# Design review: a minibinder against a Flavobacterium lipocalin-like domain-containing protein

Target sequence: MKKTALLFSLFLLLSSCSTTNKIGSAENALNGKWNWVSSSGGFIGKTITPASENKKTILEISNSTIKKYENGNLIFESKYAIKEEPSIYGNERKMILFENDMPKQSFEVKDNKLYLSEECNDCYQSEYVRLK

Starting binder: DLRRYLRYIRRRYRYHPDYRVYREFIRVAEDYLAARSRQGRDWYERRLRRMARESRDRPELRRAFRRALRLLERLR

Structure prediction before any mutation:
């Protein structure tokens, strides 16, 4: 009885620590500057690029804040939090939840690439590459 | 007014083959109307304009979305 209760308590503590470490690690990976490479989606399934749109997009992410610049102009800035949630694309995904009422986006950082997905029907999935 | 027009297109196109696209546009426009921040409204407006651009080769969608966007511009 006491040994079983102790093991359940220890397991709960480990699970809590692991969840916190995952979010912090994800935030660290998200920090930095990112250059937009492409977006794909819409109900026509189109791929757009900086060349096709004549638009350069930069994300600057630091201090739990995301800033987006288009052609050097700041178009939005918001604080954010990260939470794992069920995704419209299936399975649990890490979500960027904005402090304002902008819709959440799921993301994945792998190596020097950031993948952002709008969590809505017929919306865009975007790829960014880390700026050094 | 935009809300009245959105109700009209929801009824008018309920059985249209492209109703899924009309329904999504209406949902995003309603989110625009409910948004409490400028950043939220700007995001929903950009999405509505993106949908209108993607619809430019489908005359019924284009006309409906352009009219909705003109009504939205009166609210700005």
């Amino acid at each position: 009885m006491k040994k079983t209760a102790l093991l359940f308590s220890l397991f709960l503590l480990l699970s809590s620590c692991s969840t916190t470490n995952k979010i912090g690690s994800a935030e660290n990976a998200l920090n930095g500057k990112w250059n937009w490479v492409s977006s794909s989606g819409g109900f026509i399934g189109k791929t757009i690029t900086p060349a096709s749109e004549n638009k350069k997009t930069i994300l600057e992410i630091s201090n739990s804040t995301i800033k987006k610049y288009e052609n050097g102009n700041l178009i939005f800035e918001s604080k954010y939090a990260i939470k794992e949630e069920p995704s419209i694309y299936g399975n649990e995904r890490k979500m960027i939840l904005f402090e304002n009422d902008m819709p959440k986006q799921s993301f994945e950082v792998k190596d020097n690439k950031l993948y952002l997905s709008e969590e809505c029907n017929d919306c865009y999935q975007s790829e960014y590459v880390r700026l050094k | 007014d935009l809300r009245r027009y959105l109700r009209y297109i929801r009824r008018r196109y309920r059985y249209h083959p492209d109703y899924r696209v009309y329904r999504e546009f209406i949902r995003v426009a309603e989110d625009y109307l409910a948004a409490r921040s400028r950043q939220g409204r700007d995001w929903y407006e950009r999405r509505l304009r993106r949908m209108a651009r993607e619809s430019r080769d489908r005359p019924e969608l284009r006309r409906a979305f352009r009219r909705a966007l003109r009504l939205l511009e009166r609210l700005r």

Nothing was measured at the bench; all structures and effects on binding were computed predictions.

## Arg20→Leu + Val21→Ala

This mutant was predicted to bind more loosely than the starting design. On binder helix 2, Arg20 had formed a salt bridge with target Asp122, and Val21 had rested against target Phe43. The mutant could not be placed reliably, and either the lost charge or the smaller hydrophobic side chain may have been responsible.

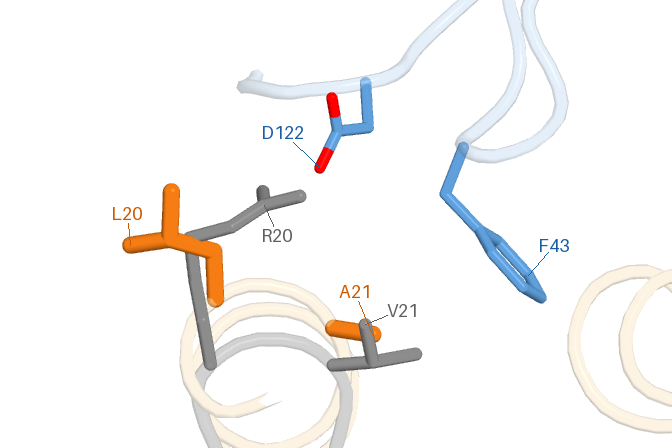
Arg20→Leu + Val21→Ala near target Phe43 and Asp122, with old side chains gray, new ones orange and target residues blue. Each close-up shows one of several predicted models, with close polar atoms joined by dashes; a bond that most other predictions lack is treated as absent in the text.

## Glu54→Pro

Set against the incumbent, still the starting design, Glu54→Pro was a weaker predicted binder. On helix 3, Glu54 had lain against target Gly42, Phe43 and Ile44, hydrogen-bonding to the Phe43 backbone and to target Tyr124. Proline cannot make those bonds and tends to distort helices, though no dependable pose showed which mattered.

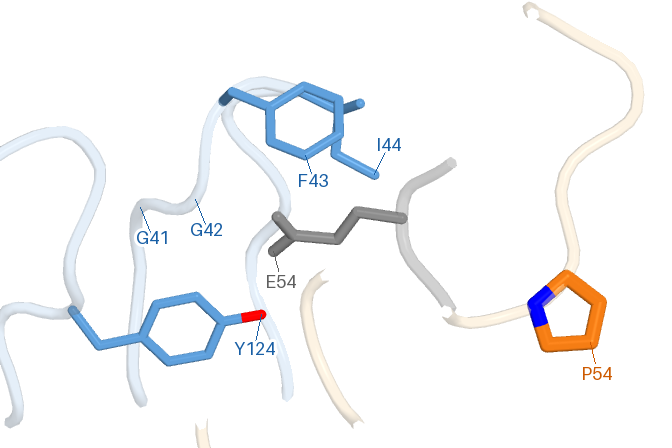
Glu54→Pro, overlaid on the earlier pose, beside target Gly42, Phe43, Ile44 and Tyr124.

## Glu54→Met

Upon Glu54→Met, the complex was expected to form far less readily, and its geometry was uncertain. Methionine suits a helix and has similar reach, which suggested that glutamate's hydrogen bonds to the target mattered more than its bulk.

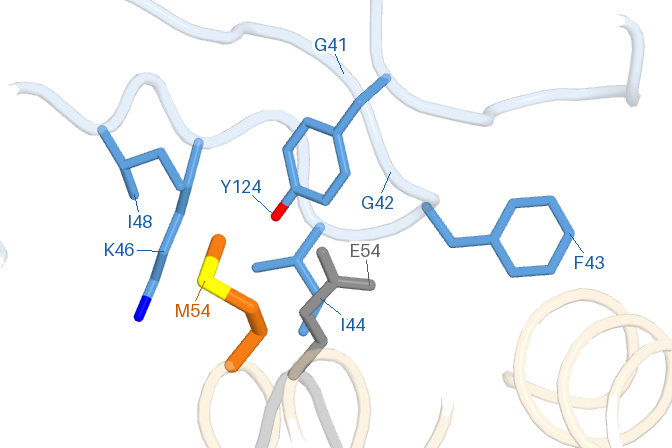
Glu54→Met with target Phe43, Ile44, Lys46 and Tyr124.

## Arg47→Tyr + Arg50→Lys

For this mutant, predicted binding strength shrank sharply. On helix 3, Arg47 had stretched across target Cys120 and Cys123 and hydrogen-bonded to the Asn121 backbone, while Arg50 had paired with target Glu118 and leaned on Tyr124. Lysine kept the charge, but neither replacement offered arginine's broad hydrogen-bonding tip. The new contacts were unresolved, and the two effects could not be separated.

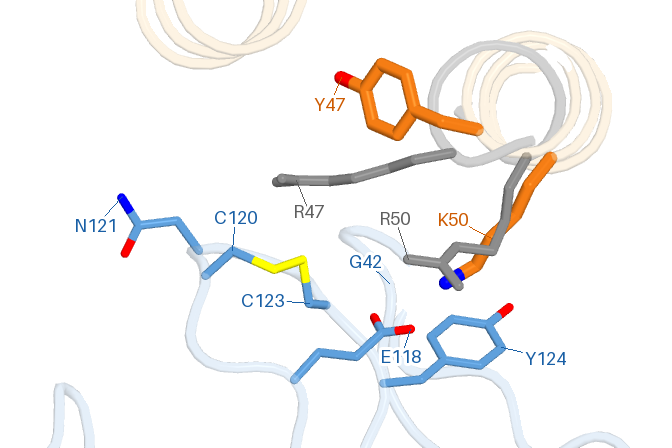
Arg47→Tyr + Arg50→Lys, overlaid on the earlier pose, near target Glu118, Cys120, Asn121, Cys123 and Tyr124.

## Arg36→Glu

After Arg36→Glu, predicted affinity was higher, and the mutant became the incumbent. This binder loop residue hydrogen-bonded to target Asp101 through its backbone both before and after, so the contacts did not explain the gain.

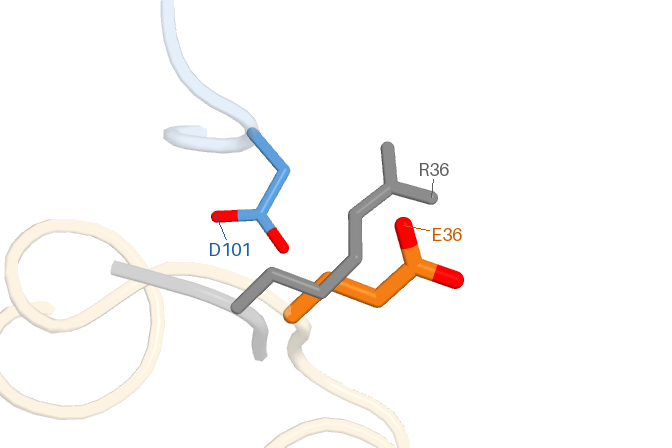
Arg36→Glu beside target Asp101.

## Glu24→Asp

Glu24→Asp was modelled as a poorer binder than the new incumbent. Glu24, on helix 2, had only brushed target Asn121, and the mutant had no clear placement. Aspartate keeps the charge but is shorter and less suited to helices, either of which could have contributed.

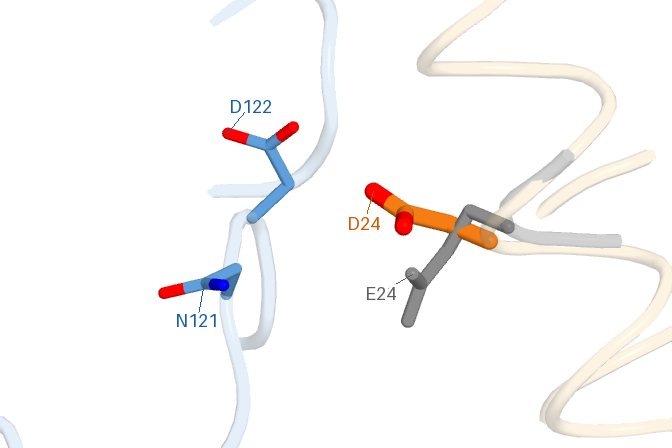
Glu24→Asp near target Asn121 and Asp122.

## Glu24→Asn

With Glu24→Asn, the binder was predicted to hold the target far more loosely. Again no trustworthy pose emerged. Asparagine resembles aspartate in size but is neutral, so the larger loss hinted that negative charge was useful here, despite glutamate's slight contact with target Asn121.

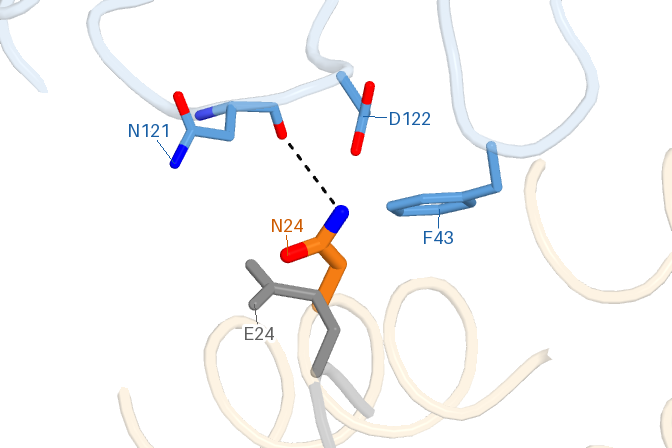
Glu24→Asn near target Phe43, Asn121 and Asp122.

## Gln39→Leu + Met51→Leu

Compared with the incumbent, this mutant was a much weaker predicted binder. On helix 3, Gln39 had sat against target Asn100 and Met102, and Met51 had grazed target Phe43. Branched leucine may have fitted one site or both less well than the longer, flexible originals, but the mutant's position was too uncertain to tell.

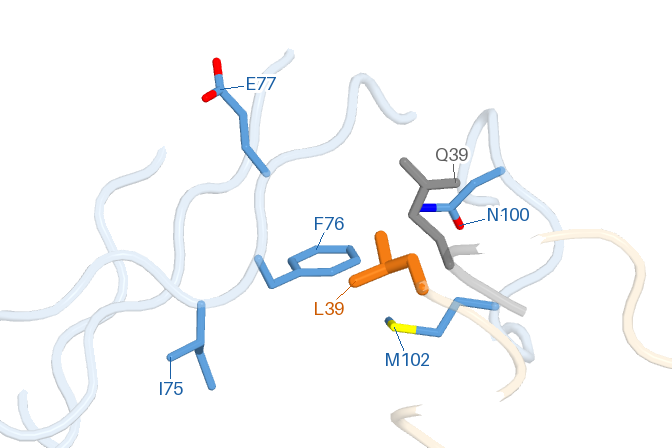
Gln39→Leu with target Phe76, Glu77, Asn100 and Met102.

## Val21→Ile

Upon Val21→Ile, the complex was expected to form more readily, and the mutation joined Arg36→Glu in the incumbent. Ile21 kept the helix 2 contact with target Phe43, and binder Met51 now settled against that ring too. The extra carbon plausibly made a snugger hydrophobic seat for it.

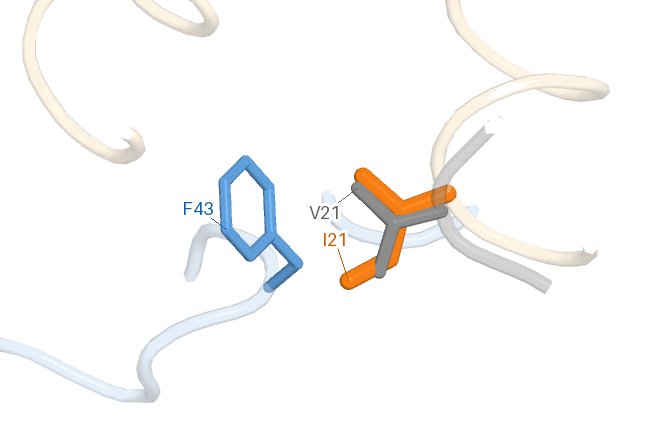
Val21→Ile beside target Phe43.

## Gly40→Tyr

For Gly40→Tyr, computed binding strength fell steeply. In the incumbent, Gly40 on helix 3 only skimmed target Asp101 and Met102. Tyrosine pressed against both and against target Pro103, and hydrogen-bonded to the Asp101 backbone. However, binder Glu36 and Ser37 lost their hydrogen bonds to Asp101, and binder Gln39 lost its packing against Met102. The ring apparently made its contacts at its neighbours' expense.

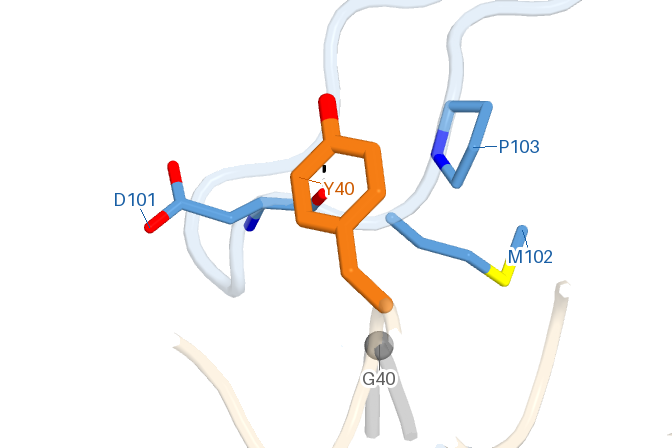
Gly40→Tyr with target Asp101, Met102 and Pro103.

## Glu24→Tyr

After Glu24→Tyr, predicted affinity was far lower. Where glutamate had lightly touched target Asn121, tyrosine lay against target Cys123, and the interface rearranged. Binder Ala35 and Tyr44 gained contacts with target Asp101, and binder Arg47 traded packing against target Cys120 for a salt bridge with target Glu118. Binder Gln39 lost target Met102, and binder Trp43 lost Glu118. Since smaller replacements had also hurt, glutamate's combination of length and charge seemed important.

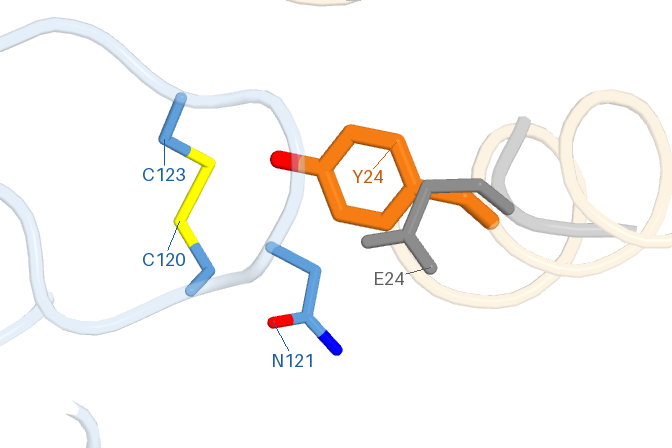
Glu24→Tyr near target Cys120, Asn121 and Cys123.

## Glu54→Asn

Glu54→Asn was modelled as a far poorer binder than the incumbent, with no settled pose. Asparagine can hydrogen-bond, but it is uncharged and was probably too short to link the target's Phe43 backbone and Tyr124 as glutamate had.

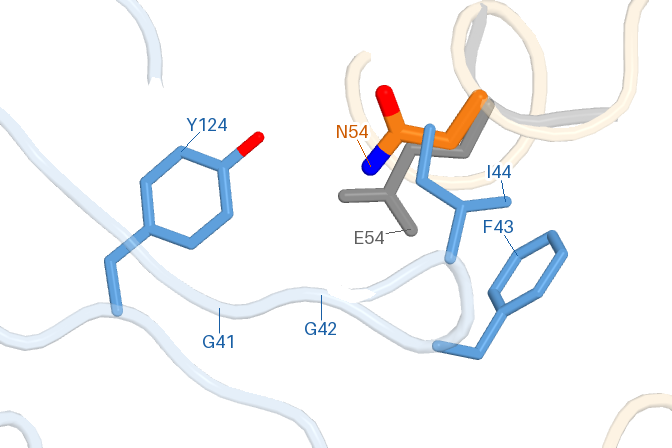
Glu54→Asn, overlaid on the earlier pose, beside target Gly42, Phe43, Ile44 and Tyr124.

## Arg20→Trp

The Arg20→Trp mutant was predicted to bind much more loosely. Tryptophan gave up the salt bridge with target Asp122 and leaned on target Phe43, while binder Glu54 lost its packing against target Gly42. Extra hydrophobic contact apparently could not replace the charge pair, consistent with the earlier double mutant carrying Leu20.

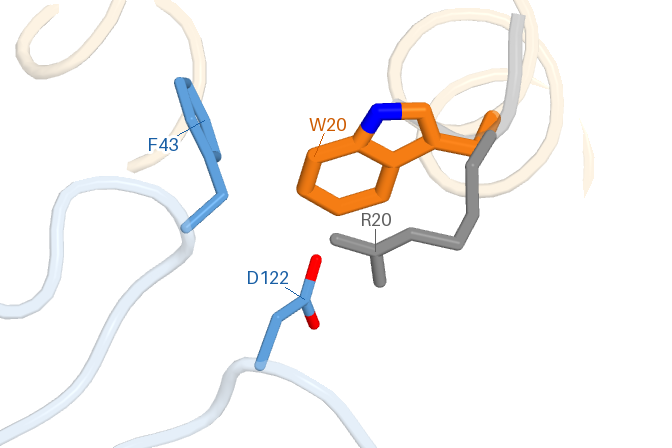
Arg20→Trp with target Phe43 and Asp122.

## Trp43→Tyr

Set against the incumbent, Trp43→Tyr was a weaker predicted binder. On helix 3, Trp43 had covered target Met102, Pro103 and Glu118. Tyrosine kept these partners and added a hydrogen bond to Glu118, so tryptophan's broader surface was probably worth more than the added polar contact.

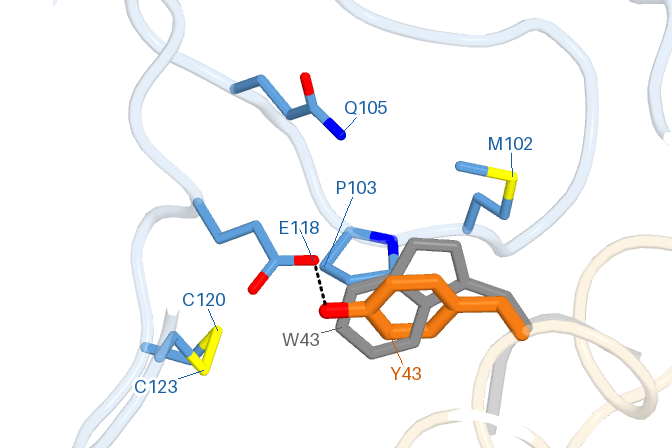
Trp43→Tyr among target Met102, Pro103, Glu118 and Cys120.

## Tyr44→Met + Glu54→Arg

With these mutations, the complex was expected to form far less readily. On helix 3, Tyr44 had rested on target Pro103, a favourable ring-to-ring pairing that methionine cannot reproduce. Arginine reversed the charge where Glu54 had bonded to target Phe43 and Tyr124. The pose was unreliable; earlier mutants made position 54 a suspect, but the effect of Met44 remained unknown.

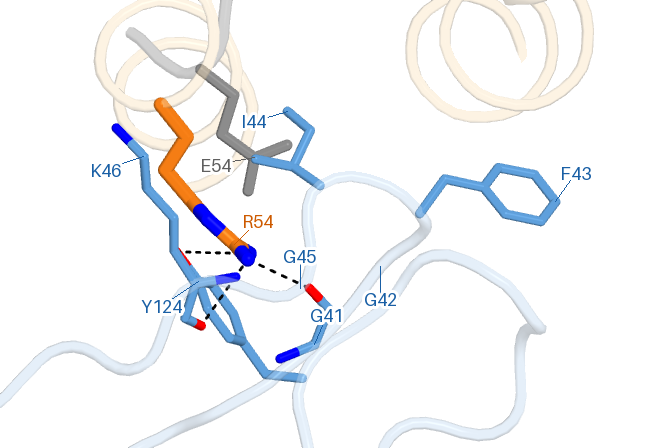
Glu54→Arg near target Phe43, Ile44, Lys46 and Tyr124.

## Gln39→Gly + Arg58→Phe

For this mutant, predicted binding strength grew, and both mutations were kept. Arg58, in a binder loop, had made no lasting contact, whereas Phe58 nestled against target Phe43 and Ile44. Gly39 only grazed target Asn100, Asp101 and Met102, giving up glutamine's packing. Binder Glu36 and Ser37 lost their hydrogen bonds to Asp101, although Ser37 now lay against it. The new hydrophobic contact was a plausible source of the gain, but neither mutation was tried alone.

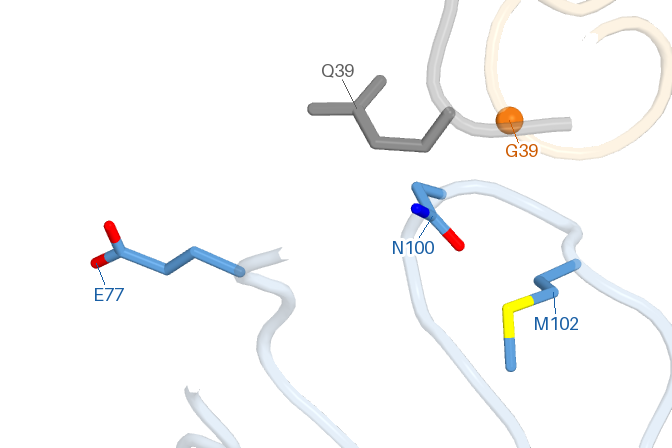
Gln39→Gly near target Glu77, Asn100 and Met102.

## Val21→Ile + Arg36→Glu + Gln39→Gly + Arg58→Phe

The best design carried these mutations and was predicted to bind far better than the start, with a confidently modelled interface.

Final binder: DLRRYLRYIRRRYRYHPDYRIYREFIRVAEDYLAAESRGGRDWYERRLRRMARESRDFPELRRAFRRALRLLERLR

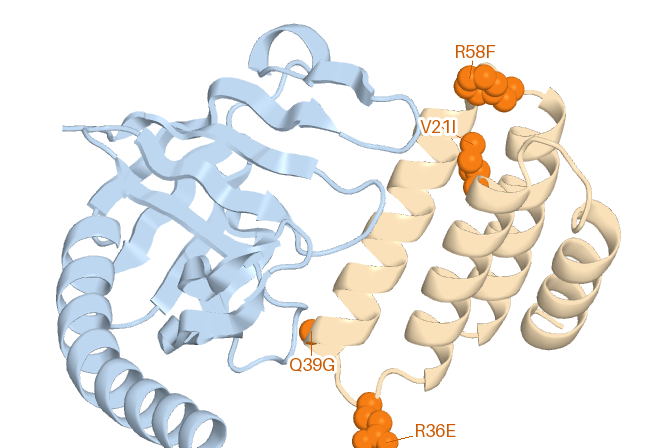
The whole final complex, with the target pale blue, the binder pale orange and side chains changed from the start as orange spheres.

## What this target wanted from a binder

The predictions favoured hydrophobic cover for the target's Phe43–Ile44 loop, supplied by binder Ile21, Phe58 and Leu61, with binder Glu54 hydrogen-bonding to that loop's backbone and to target Tyr124. Around target Met102 and Pro103, they favoured a broad aromatic at binder position 43, accompanied by Tyr44 and a small residue at 40. Along the target's Glu118–Tyr124 stretch, they favoured binder arginines: Arg20 paired with Asp122, Arg47 across Cys120 and Cys123, and Arg50 paired with Glu118, though the last two were only changed together. Glutamate was also preferred at binder positions 24 and 36, for reasons the contacts left unclear.

The predictions argued against replacing binder Glu54 or Glu24, shrinking Trp43, crowding position 40, or exchanging the Arg20 salt bridge for hydrophobic bulk. A new contact alone was no assurance of tighter predicted binding.